Interviewer: The target is a putative PIN family toxin from a toxin-antitoxin system in Bacteroidota. Where does the 79-residue minibinder sit on it?

Designer: On a mostly helical surface, where glutamates border a nonpolar patch. All structures and binding outcomes here are computed predictions, and none comes from an experiment.

Interviewer: The target sequence is: MRLILDTNVLVSANIQRSYPYFIVDRVFVDSTLQLCISEELFAEYVEVLNREKFAKFLDFHTRAQALLRDIGTYALKFTPTTKVTLISDEPDNRLLELAETCGADYLVTGNTNDFKMTEYKGTKIVSPKEFFEVLNR

The starting binder is: SLFDVIDEFLDSGFFKNKKWLKRMLKVFIKMLKFDPENAKAIKKLIRKIIKILMDDEDDDFDIEDFMDEEEYEDIMEDQ

This is the structural model for those sequences.
């Protein structure tokens, strides 16, 4: 299955052992899971996860840089060509554009309420908890 | 390493959008202040991004918006 991870999922995964952590850990050991990225999404990952403010968490940047290396190495890479303007938060529209382009089965985000819908063109929009439940069926 | 992956993305053209290259440039300049272990790799990426941005005649790229003269000289010293 193809999935997209919102940046907040990666941040949470590097802070504490919760549903985001278990999802990220599973992605790299389960060959049936394929992360999808775009130029914009990966650039956002790099920008956000390398912010100085996360230095207050022990070894955060070491873990984040290793995670981003692995994402960049193994994720499927796409260049969306459509424009989406459904959501007021501009980065969330970029996630929907990627989802349409890559045929994502799931978009995993900590902010499901920001999307105003539970499904977009065949992509299910789910919380980390909801997605972890999918993985354990 | 992450920096090797980004270097490959720049070479392959996966990273090519000028808006995102400028944001990445700002990120790497800040990282030099707290990631000295990777300073050589980060400076290499900064130089590569600057070259891409300066080679684009249609882009109004001004290096002074990103760094002062001392920072520029330090980054470029290893060429």
């Amino acid at each position: 299955m193809r999935l997209i991870l919102d940046t907040n999922v990666l941040v949470s995964a590097n802070i504490q052992r919760s549903y985001p952590y278990f999802i990220v850990d599973r992605v790299f050991v389960d060959s049936t899971l394929q992360l999808c990225i775009s130029e914009e999404l990966f650039a956002e990952y790099v920008e956000v996860l390398n912010r100085e403010k996360f230095a207050k968490f022990l070894d955060f940047h070491t873990r984040a840089q290793a995670l981003l290396r692995d994402i960049g190495t193994y994720a499927l890479k796409f260049t969306p060509t459509t424009k989406v303007t459904l959501i007021s938060d501009e980065p969330d529209n970029r996630l929907l554009e990627l989802a349409e382009t890559c045929g994502a089965d799931y978009l995993v985000t900590g902010n499901t309420n920001d999307f105003k819908m539970t499904e977009y063109k065949g992509t299910k929009i789910v919380s980390p908890k909801e997605f972890f439940e999918v993985l354990n069926r | 390493s992450l920096f090797d992956v980004i270097d490959e993305f720049l070479d392959s053209g996966f990273f090519k959008n000028k808006k995102w290259l400028k944001r990445m440039l700002k990120v790497f300049i800040k990282m030099l202040k707290f990631d000295p272990e990777n300073a050589k790799a980060i400076k290499k990426l900064i130089r590569k991004i600057i070259k891409i941005l300066m080679d684009d005649e249609d882009d109004d790229f001004d290096i002074e918006d990103f760094m002062d003269e001392e920072e520029y000289e330090d980054i470029m010293e290893d060429q």

What happens with p.Leu2Phe, in the binder's first helix, where leucine touches target Gln65, Leu68 and Arg69?

Designer: Predicted binding is about the same, so the starting binder remains the working design. The ring trades target Arg69 for Val46, while binder Ile6 and Asp35 lose their contacts, possibly offsetting any gain.

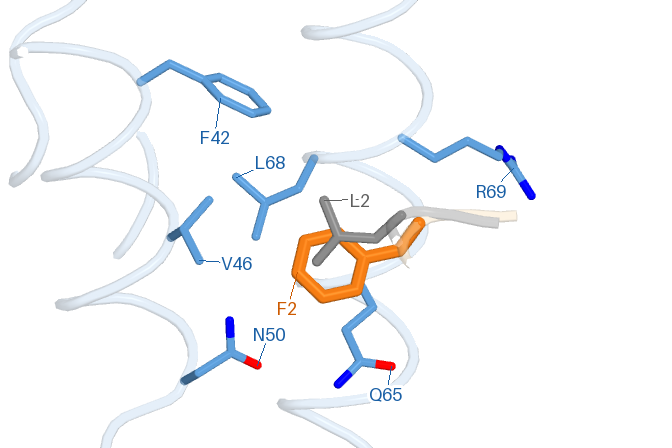
Mutation p.Leu2Phe, old side chain gray and new orange, with target residues including Val46, Gln65 and Leu68 in blue. Each close-up shows one of several predicted models, with close polar atoms joined by dashes; some don't hold up in repeat predictions, and the text doesn't count them.

Interviewer: In the second helix, binder Phe34 rests against target Glu52 and His61. What about p.Phe34Leu?

Designer: Predicted affinity hardly moves, and phenylalanine stays. Leucine makes no lasting target contact, which suggests the ring's contacts contribute little.

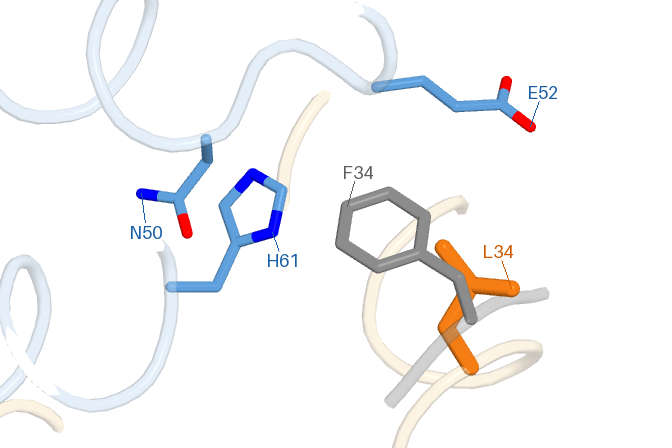
Mutation p.Phe34Leu with target Asn50, Glu52 and His61.

Interviewer: And p.Ile6Glu, where the first helix meets target Val46?

Designer: The modelled interface deteriorates, so the mutation is dropped. Glutamate still touches Val46 and hydrogen-bonds to target Gln65, but binder Leu2 loses target Leu68 and Arg69. Placing a charge against nonpolar surface probably costs more than the hydrogen bond repays.

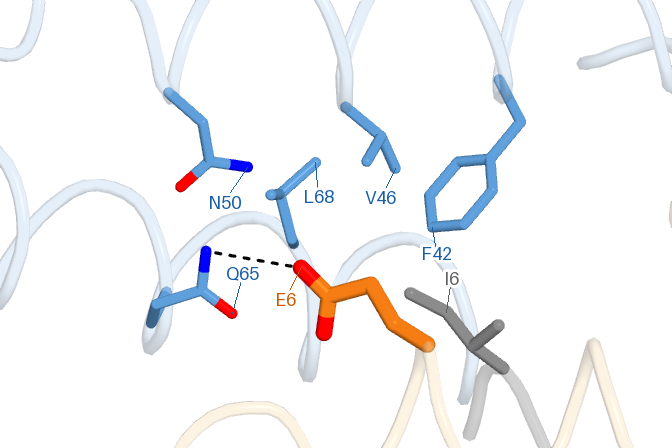
Mutation p.Ile6Glu with target Phe42, Val46 and Gln65.

Interviewer: Binder Met24, in the second helix, lies against target Ala43 and Val46. What does p.Met24Leu do?

Designer: It is predicted to strengthen binding and enters the working design. Leucine keeps the same partners, while binder Trp20 gains target Glu44 and binder Phe28 reaches Val46. The less flexible, branched side chain may seat the helix better on this patch.

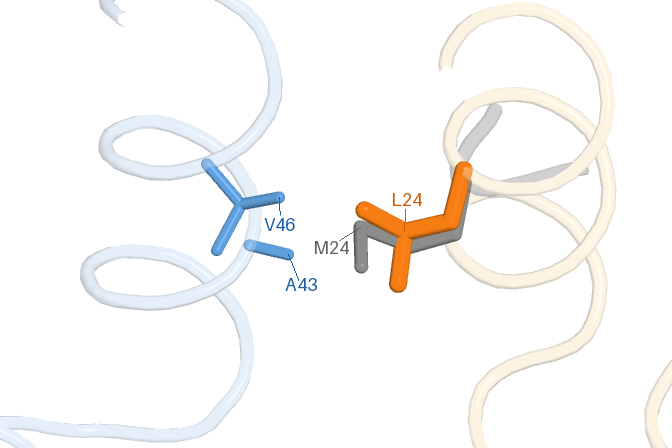
Mutation p.Met24Leu with target Ala43 and Val46.

Interviewer: A turn earlier, binder Trp20 now touches target Glu40, Ala43 and Glu44. How does p.Trp20Ile fare?

Designer: Predicted affinity rises, and the working design now carries both Ile20 and Leu24. Isoleucine lies against target Glu39 and Glu40, and binder Arg23 gains a salt bridge to Glu40. Removing the bulky ring may give that charge pair room to form.

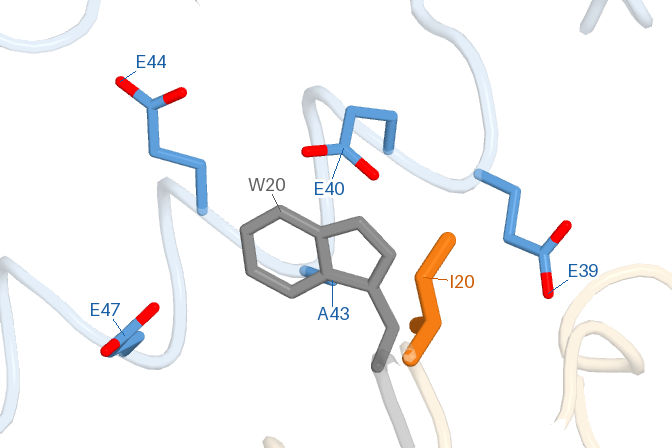
Mutation p.Trp20Ile with target Glu39, Glu40, Ala43 and Glu44.

Interviewer: In this background, binder Leu2 touches target Phe42, Gln65, Leu68 and Arg69. What does p.Leu2Phe do here?

Designer: The modelled interaction is about as strong, and leucine stays. The ring reaches target Val46 but gives up Phe42 and Arg69, and binder Phe3, Ile6 and Asp35 lose contacts. The extra bulk seems only to redistribute the packing.

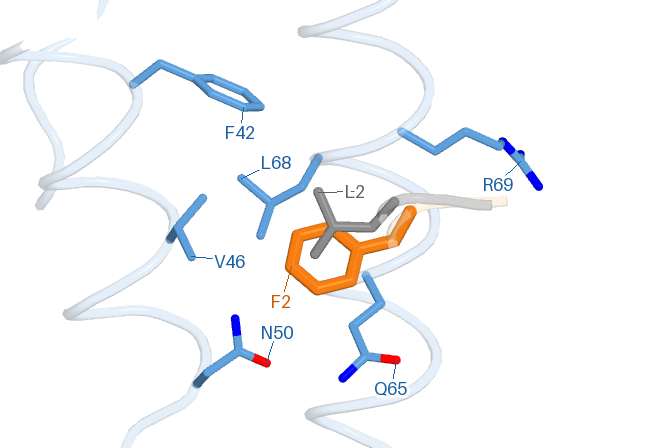
Mutation p.Leu2Phe with target Phe42, Val46, Gln65 and Leu68.

Interviewer: Binder Asn17, in the loop between those helices, makes a backbone hydrogen bond to target Glu39. What about p.Asn17Lys?

Designer: Predicted binding holds level, so it isn't adopted. Lysine keeps that bond and forms a salt bridge with target Glu40, but binder Arg23 loses its own bridge there. One charge pair apparently replaces another.

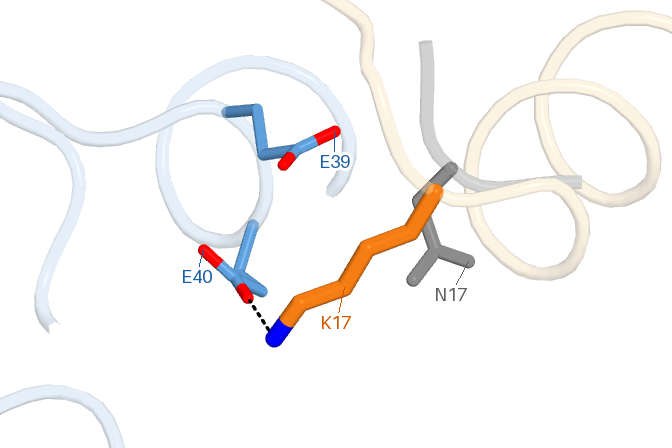
Mutation p.Asn17Lys with target Glu39 and Glu40.

Interviewer: And p.Ile63Val, at a binder loop position with no persistent target contact?

Designer: Predicted affinity is essentially unchanged, and isoleucine remains. Valine doesn't engage the target either, so the missing methyl group probably matters little to the interface.

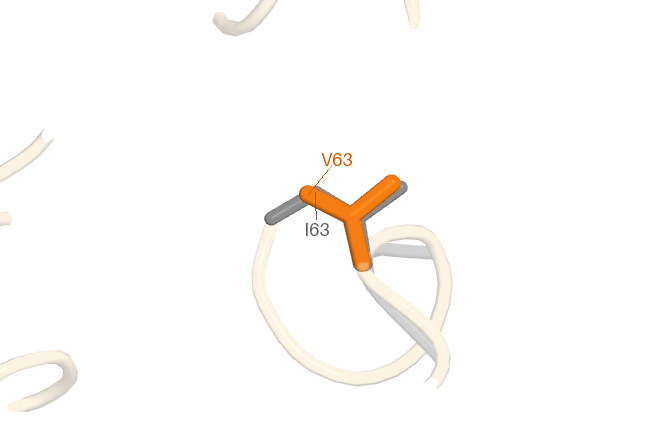
Mutation p.Ile63Val, with no target residue near enough to draw.

Interviewer: Binder Phe9, in the first helix, meets target Phe42, Gly72 and Lys77. What follows from p.Phe9Met?

Designer: The modelled interface is comparable, and the variant is set aside. Of those partners, methionine keeps only Phe42. A new hydrogen bond from binder Lys16 to target Thr79 may help compensate.

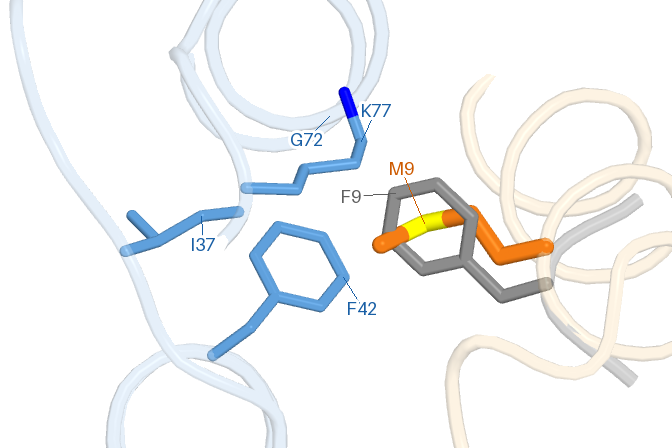
Mutation p.Phe9Met with target Phe42, Gly72 and Lys77.

Interviewer: What about p.Val27Thr, where the second helix touches target Glu47?

Designer: There is no clear shift in predicted binding, so valine stays. Threonine touches target Val46 as well as Glu47. It has nearly valine's shape, and its hydroxyl is plausibly tolerated beside a charged neighbor.

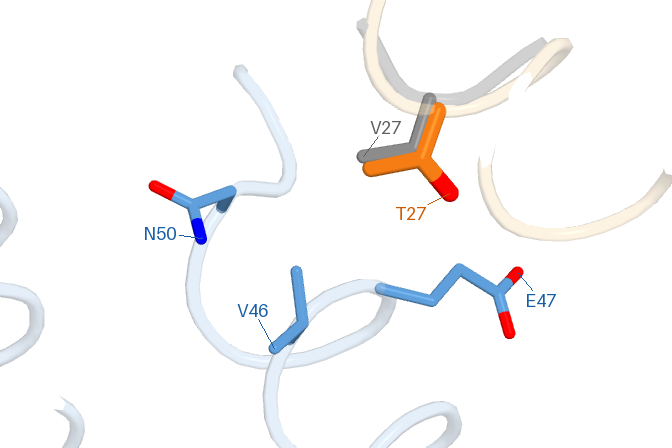
Mutation p.Val27Thr with target Val46, Glu47 and Asn50.

Interviewer: Binder Val5, in the first helix, sits against target Arg69 and Gly72. How does p.Val5Leu compare?

Designer: Predicted affinity is similar, and the working design stands. Leucine keeps both partners and reaches target Phe42, which binder Leu2 then loses. The two leucines may compete for the same surface.

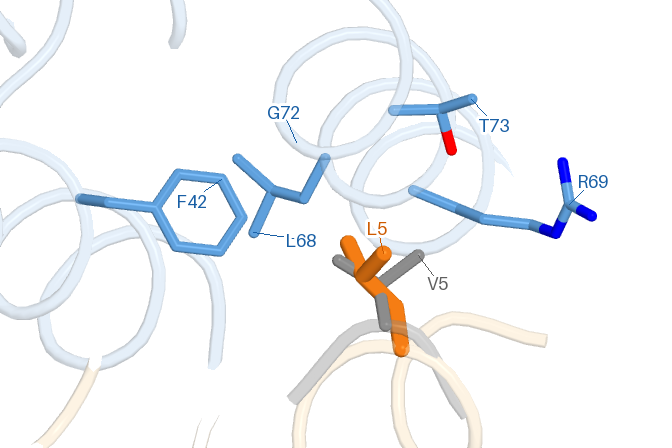
Mutation p.Val5Leu with target Phe42, Arg69 and Gly72.

Interviewer: Returning to binder Phe9 and its contacts with target Phe42, Gly72 and Lys77, what does p.Phe9Asp do?

Designer: It leaves predicted binding much as it was and isn't kept. Aspartate gives up the ring's packing but forms a salt bridge with Lys77, while binder Phe14 picks up target Phe42. Those gains may balance the loss.

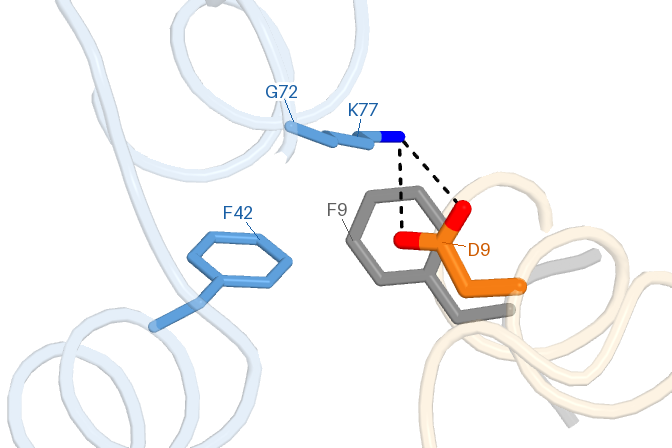
Mutation p.Phe9Asp with target Phe42, Gly72 and Lys77.

Interviewer: In the loop after the second helix, binder Asp35 hydrogen-bonds to target Gln65. And with p.Asp35Gln?

Designer: The modelled interaction holds steady, so aspartate remains. The longer glutamine bonds to both target Asn50 and Gln65, but binder Arg23 loses target Glu40 and binder Leu24 loses target Val46. The changes may cancel, especially as surface hydrogen bonds compete with water.

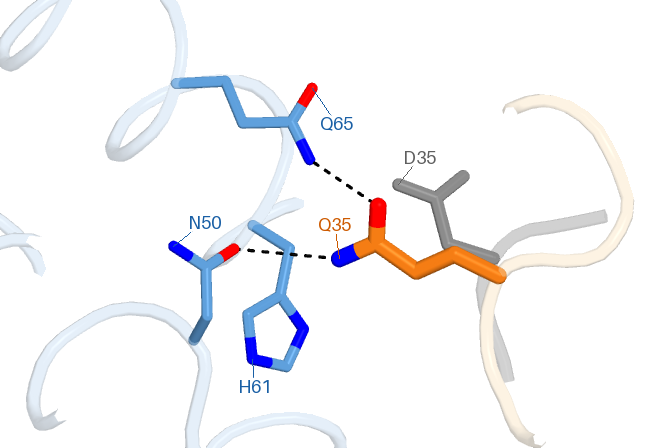
Mutation p.Asp35Gln with target Asn50, His61 and Gln65.

Interviewer: Binder Arg23, in the second helix, forms salt bridges with target Glu40 and Glu47. What happens with p.Arg23Asn?

Designer: Predicted affinity barely changes, and arginine is retained. Asparagine has no stable target partner, so the contacts don't explain this result. It also casts doubt on the Glu40 bridge as the reason for the predicted gain from p.Trp20Ile.

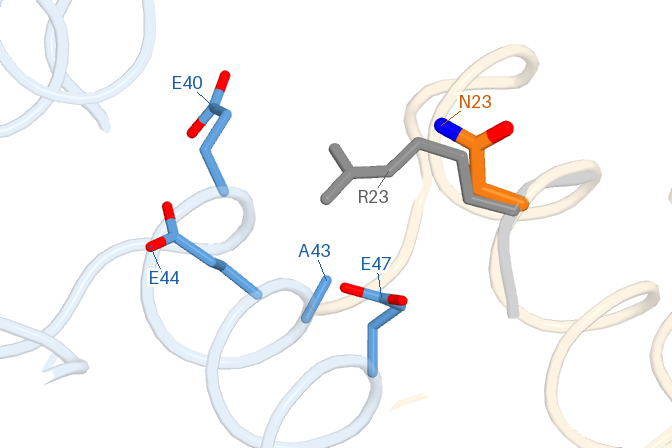
Mutation p.Arg23Asn with target Glu40, Glu44 and Glu47.

Interviewer: Binder Phe15, in the loop between the helices, nestles against target Glu39, Phe42 and Ala43. What about p.Phe15Tyr?

Designer: Predicted binding is weaker, and the variant is discarded. Tyrosine keeps Glu39 and Ala43 and hydrogen-bonds to the latter's backbone, but loses Phe42. Accommodating the hydroxyl probably shifts the ring away from its aromatic partner.

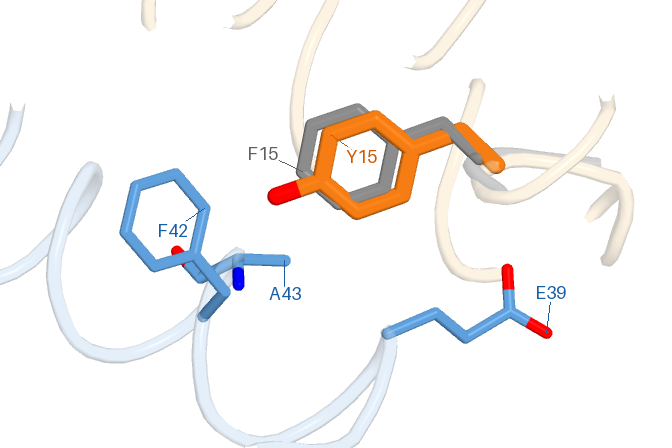
Mutation p.Phe15Tyr with target Glu39, Phe42 and Ala43.

Interviewer: Binder Phe34 still touches target Glu52 and His61. How does p.Phe34Leu fare in the current working design?

Designer: The modelled interface is about as good, and nothing is carried forward. Leucine holds Glu52 but not His61, again suggesting that the ring is dispensable.

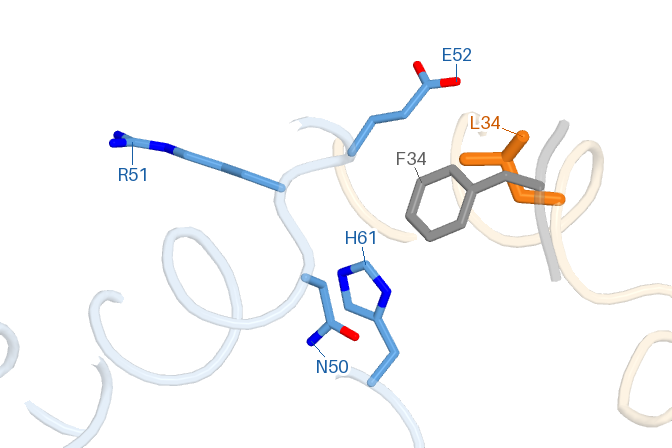
Mutation p.Phe34Leu with target Arg51, Glu52 and His61.

Interviewer: And p.Phe15Asn, replacing the ring that touches target Glu39, Phe42 and Ala43?

Designer: Predicted affinity falls, so phenylalanine stays. Asparagine keeps no consistent contact, and neighboring binder Phe14 trades target Ile37 and Ser38 for Phe42. A small polar side chain probably cannot fill this nonpolar spot or hold the loop in place.

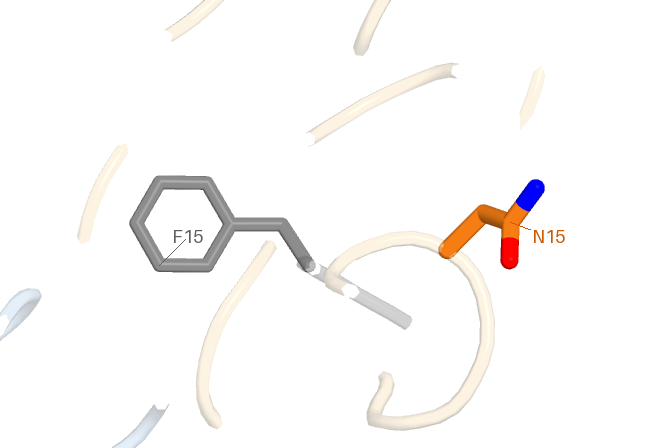
Mutation p.Phe15Asn, with the old binder laid onto the new pose and no target residue near enough to draw.

Interviewer: What does p.Phe34Trp do, where phenylalanine meets target Glu52 and His61?

Designer: Predicted binding is much the same, and the working design is unchanged. Tryptophan keeps both partners and adds target Asn50. With leucine also neutral, this position seems insensitive to the size of its hydrophobic side chain.

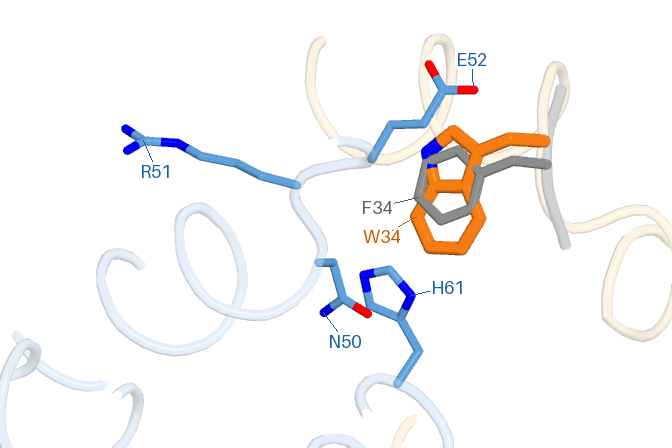
Mutation p.Phe34Trp with target Asn50, Glu52 and His61.

Interviewer: Which design is best overall?

Designer: The one carrying p.Trp20Ile and p.Met24Leu. Its predicted binding is stronger than the starting binder's, and its interface is modelled with confidence.

Its sequence is: SLFDVIDEFLDSGFFKNKKILKRLLKVFIKMLKFDPENAKAIKKLIRKIIKILMDDEDDDFDIEDFMDEEEYEDIMEDQ

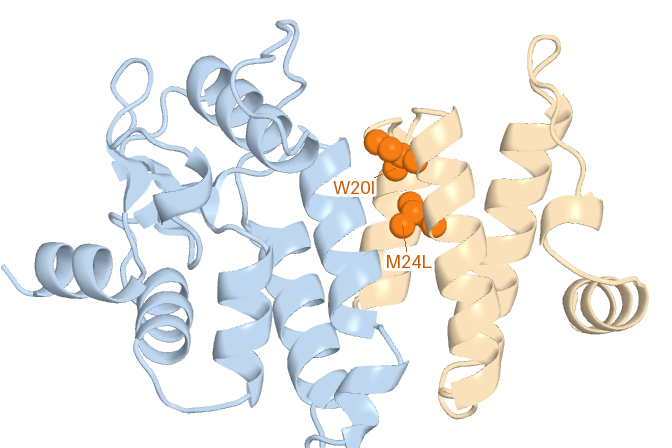
The final complex, target pale blue and binder pale orange, with the side chains from p.Trp20Ile and p.Met24Leu as orange spheres.

Interviewer: What does this target want from a binder?

Designer: The predictions favor well-fitted nonpolar side chains on and beside target Phe42, Ala43 and Val46. On the binder, that means phenylalanine at 15, leucine over methionine at 24, isoleucine over tryptophan at 20, and isoleucine over glutamate at 6. In the model, binder Phe14 adds packing and the backbone at 16 and 17 hydrogen-bonds to target Glu39, though no variant isolates their value.

Binder positions 2, 5, 9, 17, 23, 27, 34 and 35 tolerate the substitutions tried, with no predicted gain from extra bulk, salt bridges or hydrogen bonds. What the predictions disfavor is added polarity against the nonpolar patch, namely glutamate at 6 and tyrosine or asparagine at 15, even when it brings a new hydrogen bond.